Shaping a nanobody against a cyanobacterial ketohydroxyglutarate aldolase

A surface that mixes greasy side chains with acidic ones poses a chemical problem: a binder has to cover the first without stranding the second away from water. This site on ketohydroxyglutarate aldolase from Cyanophyceae spreads that mixture over helix, strand and loop. Every structure and outcome here comes from computer prediction, and none has been measured in an experiment.

The target sequence, possibly one domain of the enzyme: MSKINVSVSLDDEHIDQILEVAHNLESAGMKVENMMSGIGVLTGSCDSEKIEVLARVEGVSAVEPERRVQIAPPESEIQ

The starting nanobody: QVQLQESGGGLVQPGGSLRLSCAASGSTSSIYIMGWYRQAPGKQRELVAAIDRKGSTFYADSVKGRFTISRDNAKNTVYLQMNSLKPEDTAVYYCTADLRYEIETYWGQGTQVTVSS

The predicted pose of the binder on its target:
Amino acid sequence: MSKINVSVSLDDEHIDQILEVAHNLESAGMKVENMMSGIGVLTGSCDSEKIEVLARVEGVSAVEPERRVQIAPPESEIQ
Amino acid sequence: QVQLQESGGGLVQPGGSLRLSCAASGSTSSIYIMGWYRQAPGKQRELVAAIDRKGSTFYADSVKGRFTISRDNAKNTVYLQMNSLKPEDTAVYYCTADLRYEIETYWGQGTQVTVSS
Repeated sequence: MSKINVSVSLDDEHIDQILEVAHNLESAGMKVENMMSGIGVLTGSCDSEKIEVLARVEGVSAVEPERRVQIAPPESEIQ
Repeated sequence: QVQLQESGGGLVQPGGSLRLSCAASGSTSSIYIMGWYRQAPGKQRELVAAIDRKGSTFYADSVKGRFTISRDNAKNTVYLQMNSLKPEDTAVYYCTADLRYEIETYWGQGTQVTVSS
């Protein structure tokens, strides 16, 4: 099994519960590495087979795999 | 604007303890979550712990059971108690604050923690 980077988006009703959702995501197999709590996004890594399990966690609206591991610019500048 | 000031870092032997503090000043009424990240040389920054206004907490697996985050809402200050420190905990620790309805995270300037014999 390979580790992949993932982004998890919360539904609007769970943004205020992001710490609970983060805990539940870790129990489901995600290593939570960053939070963008103001917009309800968590990023981190998981085994590729865990994507569907993560998507079923309460409060999750989307799970998006990131296939490349690259150093992103500190700001999202247009390139 | 929110300003964050970390303190409490230093050099400590493996197995030792440190307590980090982070005081928030400025427009602090909208602060929703405060937390700590760390970055070791040559590694990506990683989330260590976070706490919200209700006292709910999150910890990275690497620090669970050893680190405790707490918050003094009256002082707008967050603390990170770090026990059973390991050489792998060596990093610059950054305090963060997320304000309600804002995308941007506010960052402190960082405090060095070094765990070495």

Numbering runs sequentially along each chain, without an antibody scheme. Each round makes one or more swaps in the baseline, the best design so far. Residues belong to the nanobody unless marked as the target's.

Round 1 makes F58I, Y59L and R100H, and predicted affinity slips. In CDR2, Phe58 lies against target Leu19, Ala22, His23, Glu26 and Val32, whereas the smaller Ile58 misses Leu19 and His23 of that patch. Leu59 gives up a marginal contact. In CDR3, His100 hydrogen-bonds to target Asp16 but loses the arginine's salt bridge. Reduced packing and lost charge pairing could both contribute, and the starting design remains the baseline.

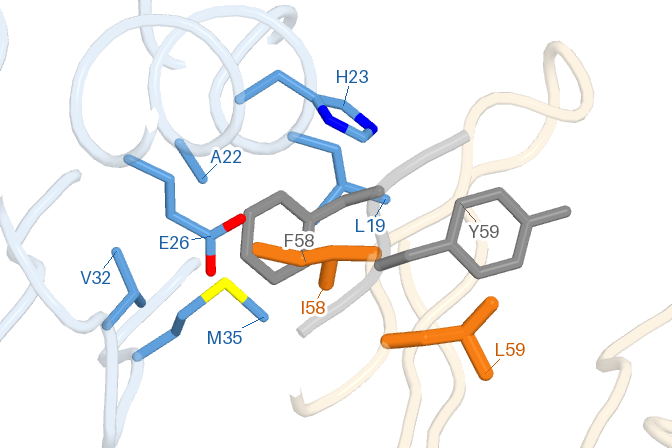
F58I and Y59L near target Leu19, His23, Glu26 and Val32, with old side chains gray, new ones orange and target residues blue. Throughout, dashed lines are the polar contacts of just the one model drawn; the description keeps to bonds found in a majority of the models.

Round 2 brings Y32H, S56T and E102D, and the predicted outcome is a gain of affinity. Thr56, a methyl group larger than serine, packs against target Leu19 and Glu20. In CDR1, His32 loses the tyrosine's hydrogen bond to the backbone of target Asp16, while position 102 still only grazes target Gly38. Elsewhere, Ile33 and Asp98 add contacts with target Ser37. Better packing may explain the gain, though no swap can claim it alone. All three enter the baseline.

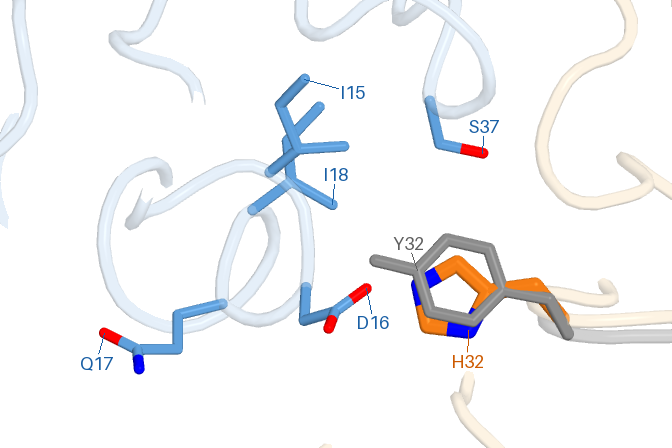
Y32H beside target Ile15, Asp16 and Ser37.

Under round 3's I33S and F58V, interaction with the target is predicted to be strongly disfavoured. Ile33 in CDR1 had rested on target Leu19 and Ser37, and Phe58 had covered the patch around target Val32. The variant has no reliable pose, so its contacts are unknown. Shrinking two hydrophobic side chains at once plausibly removes too much support, and both swaps are dropped.

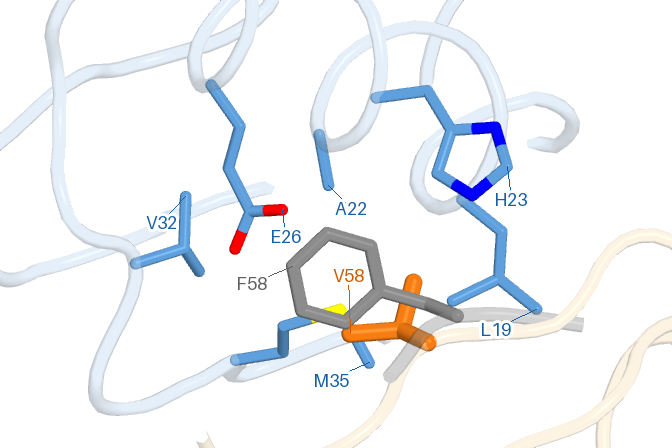
F58V with target Ala22, His23, Glu26, Val32 and Met35.

After F58W and D98S in round 4, predicted binding improves. Trp58 gives up target Ala22 and His23 but keeps packing on target Glu26, Val32 and Met35, and adds a hydrogen bond to that glutamate. An indole offers both a broad face and an NH donor, which may suit a greasy patch with an acidic rim. Ser98 in CDR3 surrenders the aspartate's hydrogen bonds to target Ser37, and framework Tyr37 and Leu47 lose bonds to the target's backbone. Despite these costs, the pair joins the baseline.

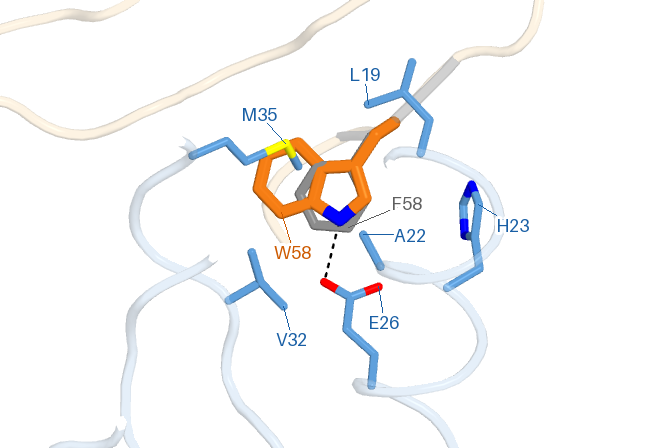
F58W near target Glu26, Val32 and Met35, with the old binder laid onto the new pose.

Round 5 changes CDR3 with L99I, D102W and I103V, and the nanobody is expected to bind far more loosely. Trp102 packs on target Ile39, but the shortened Val103 loses its hold on that residue, and Ile99 loses a faint contact with target Gly38. The pose also shifts, suggesting that the new ring cannot simply stand in for Ile103. The baseline stays.

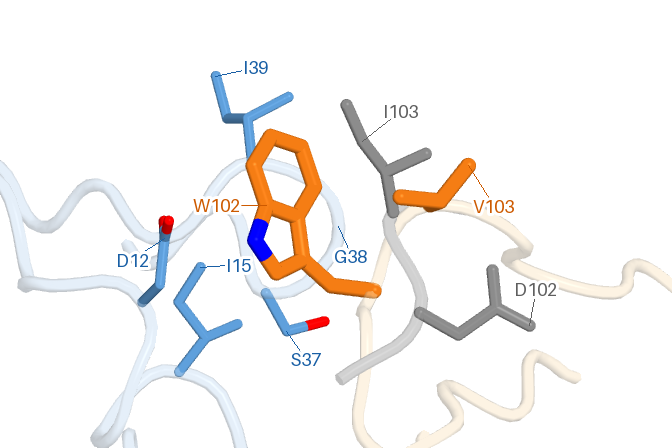
D102W and I103V near target Gly38 and Ile39, with the old binder laid onto the new pose.

With I33V and Y101G in place for round 6, predicted binding rises. Val33 still meets target Ser37 but no longer reaches target Ile18 or Leu19. Gly101 in CDR3 keeps the tyrosine's backbone-to-backbone hydrogen bond with target Gly38, which needs no side chain. The contacts do not explain the gain, although glycine's flexibility might let the loop settle more comfortably. Both swaps are kept.

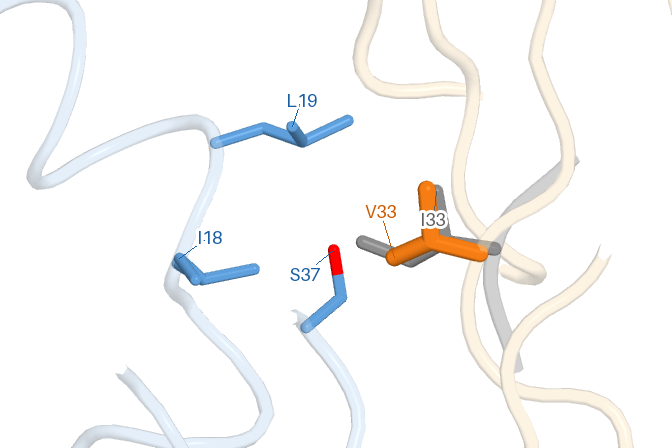
I33V with target Ile18, Leu19 and Ser37.

When round 7 introduces H32Y and G101T, predicted affinity drops sharply. His32 had been hydrogen-bonding to the backbone of target Ile15; Tyr32 packs on that residue and bonds to the backbone of target Ser37 instead. Thr101 loses the link to target Gly38, perhaps because a branched side chain restricts the loop. Lys54 in CDR2 also loses its bond to the backbone of target Asp16. Neither swap is retained.

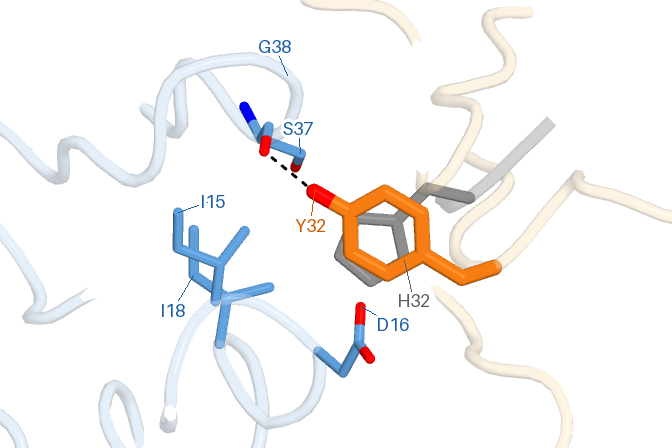
H32Y beside target Ile15, Asp16 and Ser37.

For round 8, S98K and G101S, the predicted outcome is a large loss of affinity. Ser98 had been resting on target Ser37, while the long Lys98 bonds to the backbone of target Met35. Ser101 preserves the bond to target Gly38, so keeping that bond is not enough. Lys54 again lets go of target Asp16, hinting that changes in CDR3 disturb the wider fit. The baseline is unchanged.

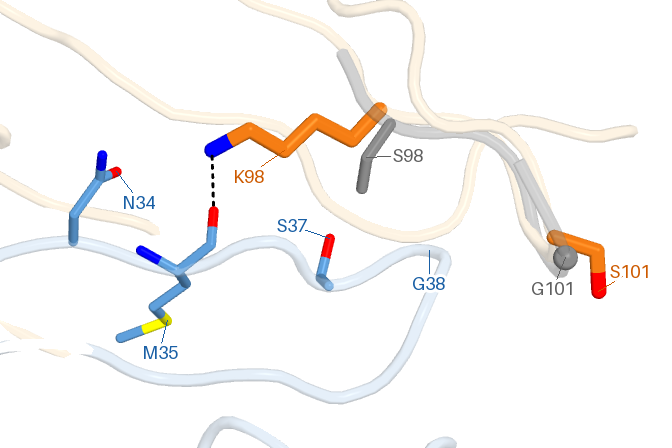
S98K and G101S near target Met35, Ser37 and Gly38.

Under D52W and L99F in round 9, the modelled interaction is heavily disfavoured. Asp52 in CDR2 packs on target Leu19 but sits near the like charge of target Glu20, and Leu99 only brushes target Gly38. Tryptophan removes that charge, yet no trustworthy pose emerges. One or both rings may be too bulky, and the pair is discarded.

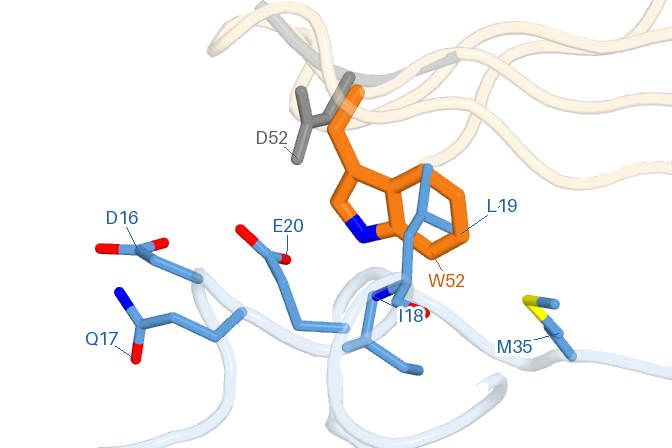
D52W near target Leu19 and Glu20, with the variant laid onto the earlier design's pose.

Following K54R and S98G in round 10, predicted binding is about unchanged. Arg54 maintains the lysine's salt bridge with target Glu20, though not its bond to the backbone of target Asp16. Gly98 loosens contact with target Ser37, while His32 gains packing on target Ile15. Either positive residue seems workable at 54, and little side chain seems necessary at 98. With no clear gain, the baseline stands.

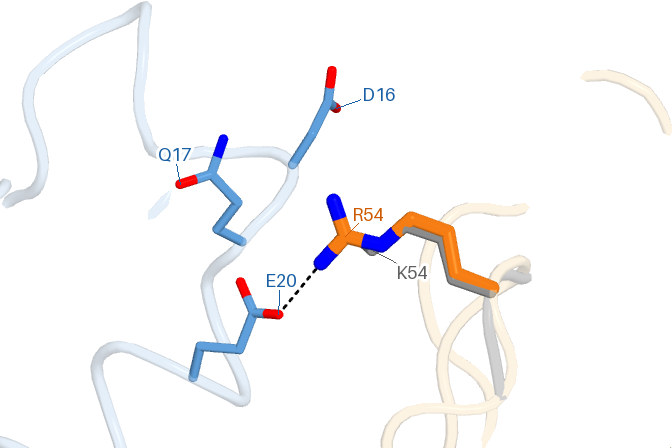
K54R with target Asp16, Gln17 and Glu20.

Round 11 combines V33S, A50W and G101N, giving a nanobody expected to bind much less tightly. Ser33 exchanges packing on target Ser37 for a hydrogen bond. Trp50 in CDR2 keeps the alanine's contact with target Leu19 and adds target Met35, and Asn101 retains the bond to target Gly38. These contacts do not account for the loss, though crowding by the indole or burial of polar groups might. All three are dropped.

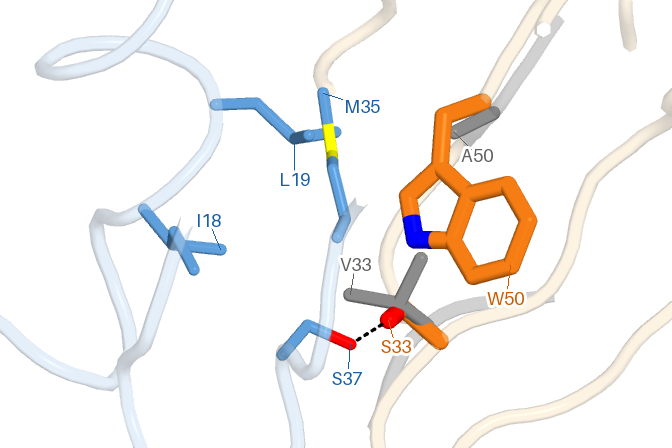
A50W and V33S near target Leu19, Met35 and Ser37.

With S98F alone in round 12, predicted binding falls. Where serine touched target Ser37, Phe98 spreads across target Met35, Met36 and Ser37. Meanwhile Trp58 loses its packing on target Met35. This swap is isolated, so the loss is its own: the ring may gain its contacts at the expense of a more useful one. Ser98 stays.

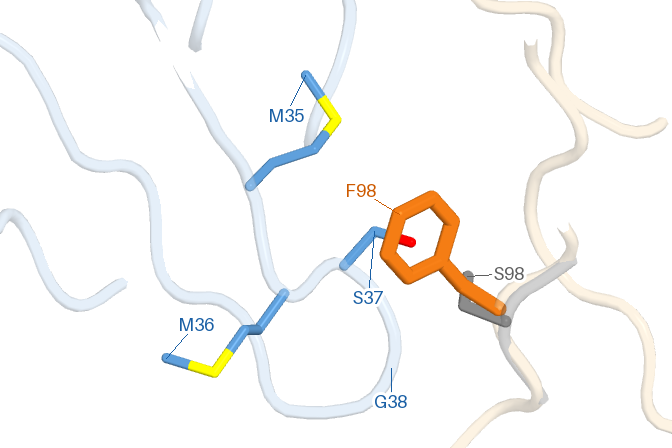
S98F with target Met35, Met36 and Ser37.

Where round 13 makes S30P, computed affinity climbs. Neither serine nor proline at this CDR1 position makes steady contact with the target, but nearby His32 gains a hydrogen bond to the backbone of target Ser37. Proline restricts its own backbone, so it may hold the loop in a shape that presents the histidine well. Pro30 enters the baseline.

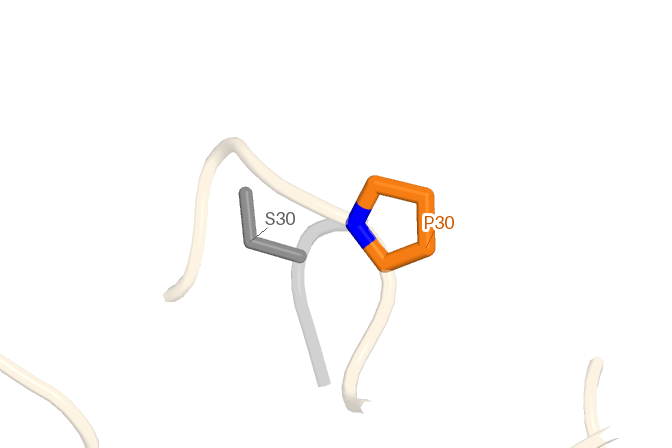
S30P, with no target residue close enough to be drawn.

Round 14 pairs R100N with I103H, for a predicted loss of affinity. Arg100 does three jobs on the target: it hydrogen-bonds to the backbone of Asp12, packs on Ile15 and forms a salt bridge with Asp16. Short, neutral Asn100 only skims that area. His103 still packs on target Ile39, and His32 loses its bond to target Ser37. The missing arginine is the likelier cause, and the baseline holds.

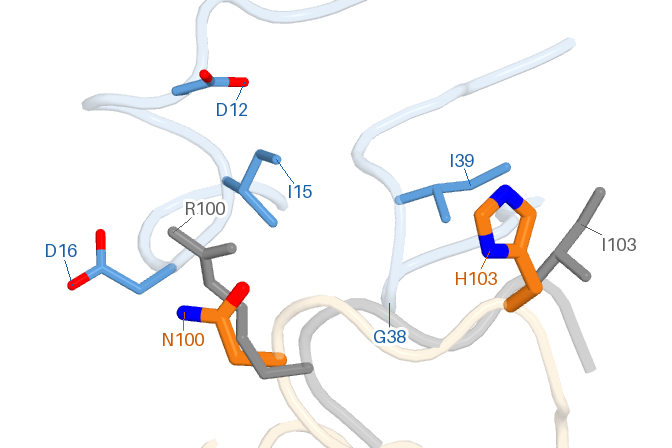
R100N and I103H near target Asp12, Ile15, Asp16 and Ile39.

Under round 15's V33Y and I51V, interaction is predicted to be much weaker. Tyr33 reaches far beyond valine, bonding to the backbone of target Ile15 and Asp16 and packing on target Asp16, Ile18, Leu19 and Ser37. However, His32 loses both backbone hydrogen bonds and its packing on target Asp16. Position 51 in CDR2 grazes target Leu19 either way. The tyrosine appears to displace its neighbour, and neither swap is kept.

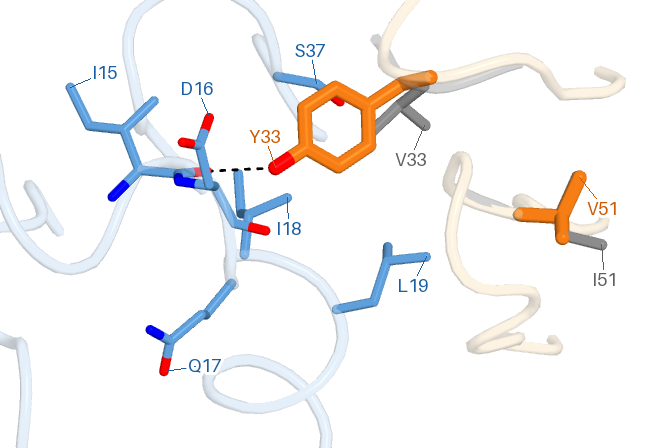
V33Y and I51V near target Ile15, Asp16, Leu19 and Ser37.

After S98N and G101P in round 16, predicted binding is reduced. Asn98 turns a light touch on target Ser37 into a hydrogen bond, but His32 loses its own bond to that residue. Pro101, which has no backbone NH and little freedom, loses the glycine's bond to target Gly38. The exchange looks like a poor one, and the baseline stays.

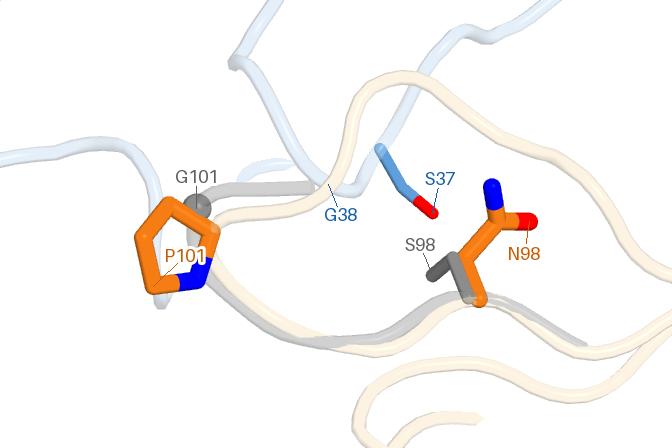
S98N and G101P beside target Ser37 and Gly38.

Round 17 makes K54N and R100Y, and the nanobody is expected to bind more loosely. Asn54 loses the lysine's links to target Asp16 and Glu20. Tyr100 still packs on target Ile15 but forfeits the arginine's links to target Asp12 and Asp16, and His32 again loses its bond to target Ser37. Removing two salt bridges to this acidic surface is a likely explanation, and both swaps are dropped.

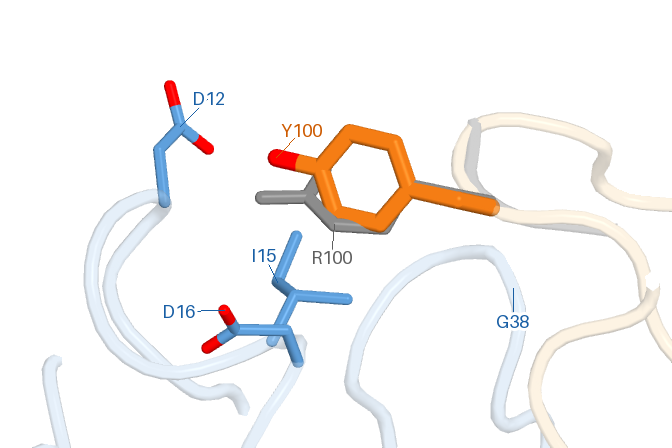
R100Y near target Asp12, Ile15 and Asp16, with the old binder laid onto the new pose.

The best design overall is the baseline from round 13, carrying S30P, Y32H, I33V, S56T, F58W, D98S, Y101G and E102D. Its interface is modelled with confidence, and its predicted binding is far better than that of the starting design.

Its sequence: QVQLQESGGGLVQPGGSLRLSCAASGSTSPIHVMGWYRQAPGKQRELVAAIDRKGTTWYADSVKGRFTISRDNAKNTVYLQMNSLKPEDTAVYYCTASLRGDIETYWGQGTQVTVSS

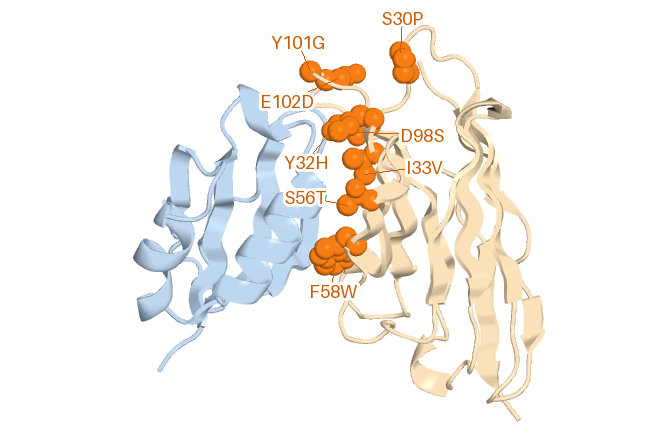
The whole final complex, with the target pale blue, the binder pale orange and side chains that differ from the start as orange spheres.

For this target, the predictions favour a partner for each exposed acid: Arg100 for target Asp16, lysine or arginine at 54 with Thr56 for target Glu20, and Trp58 for target Glu26. That large aromatic also covers target Val32 and Met35, helped at the methionine by framework Leu47 and Tyr37. Compact Ala50 and Asp52 meet target Leu19, and Ile103 supplies hydrophobic packing on target Ile39.

Around the target's Ser37 and Gly38, they favour access to the backbone: His32, apparently steadied by Pro30, a modest hydrophobic Val33, serine or glycine at 98, and Gly101. They argue against neutral replacements at 54 and 100, smaller aliphatic residues at 58, serine at 33, and large rings at 33, 50, 52 or 98. Most of these preferences are inferred from combined swaps, but a recurring caution is that a side chain can gain contacts of its own while the interface as a whole is predicted to suffer.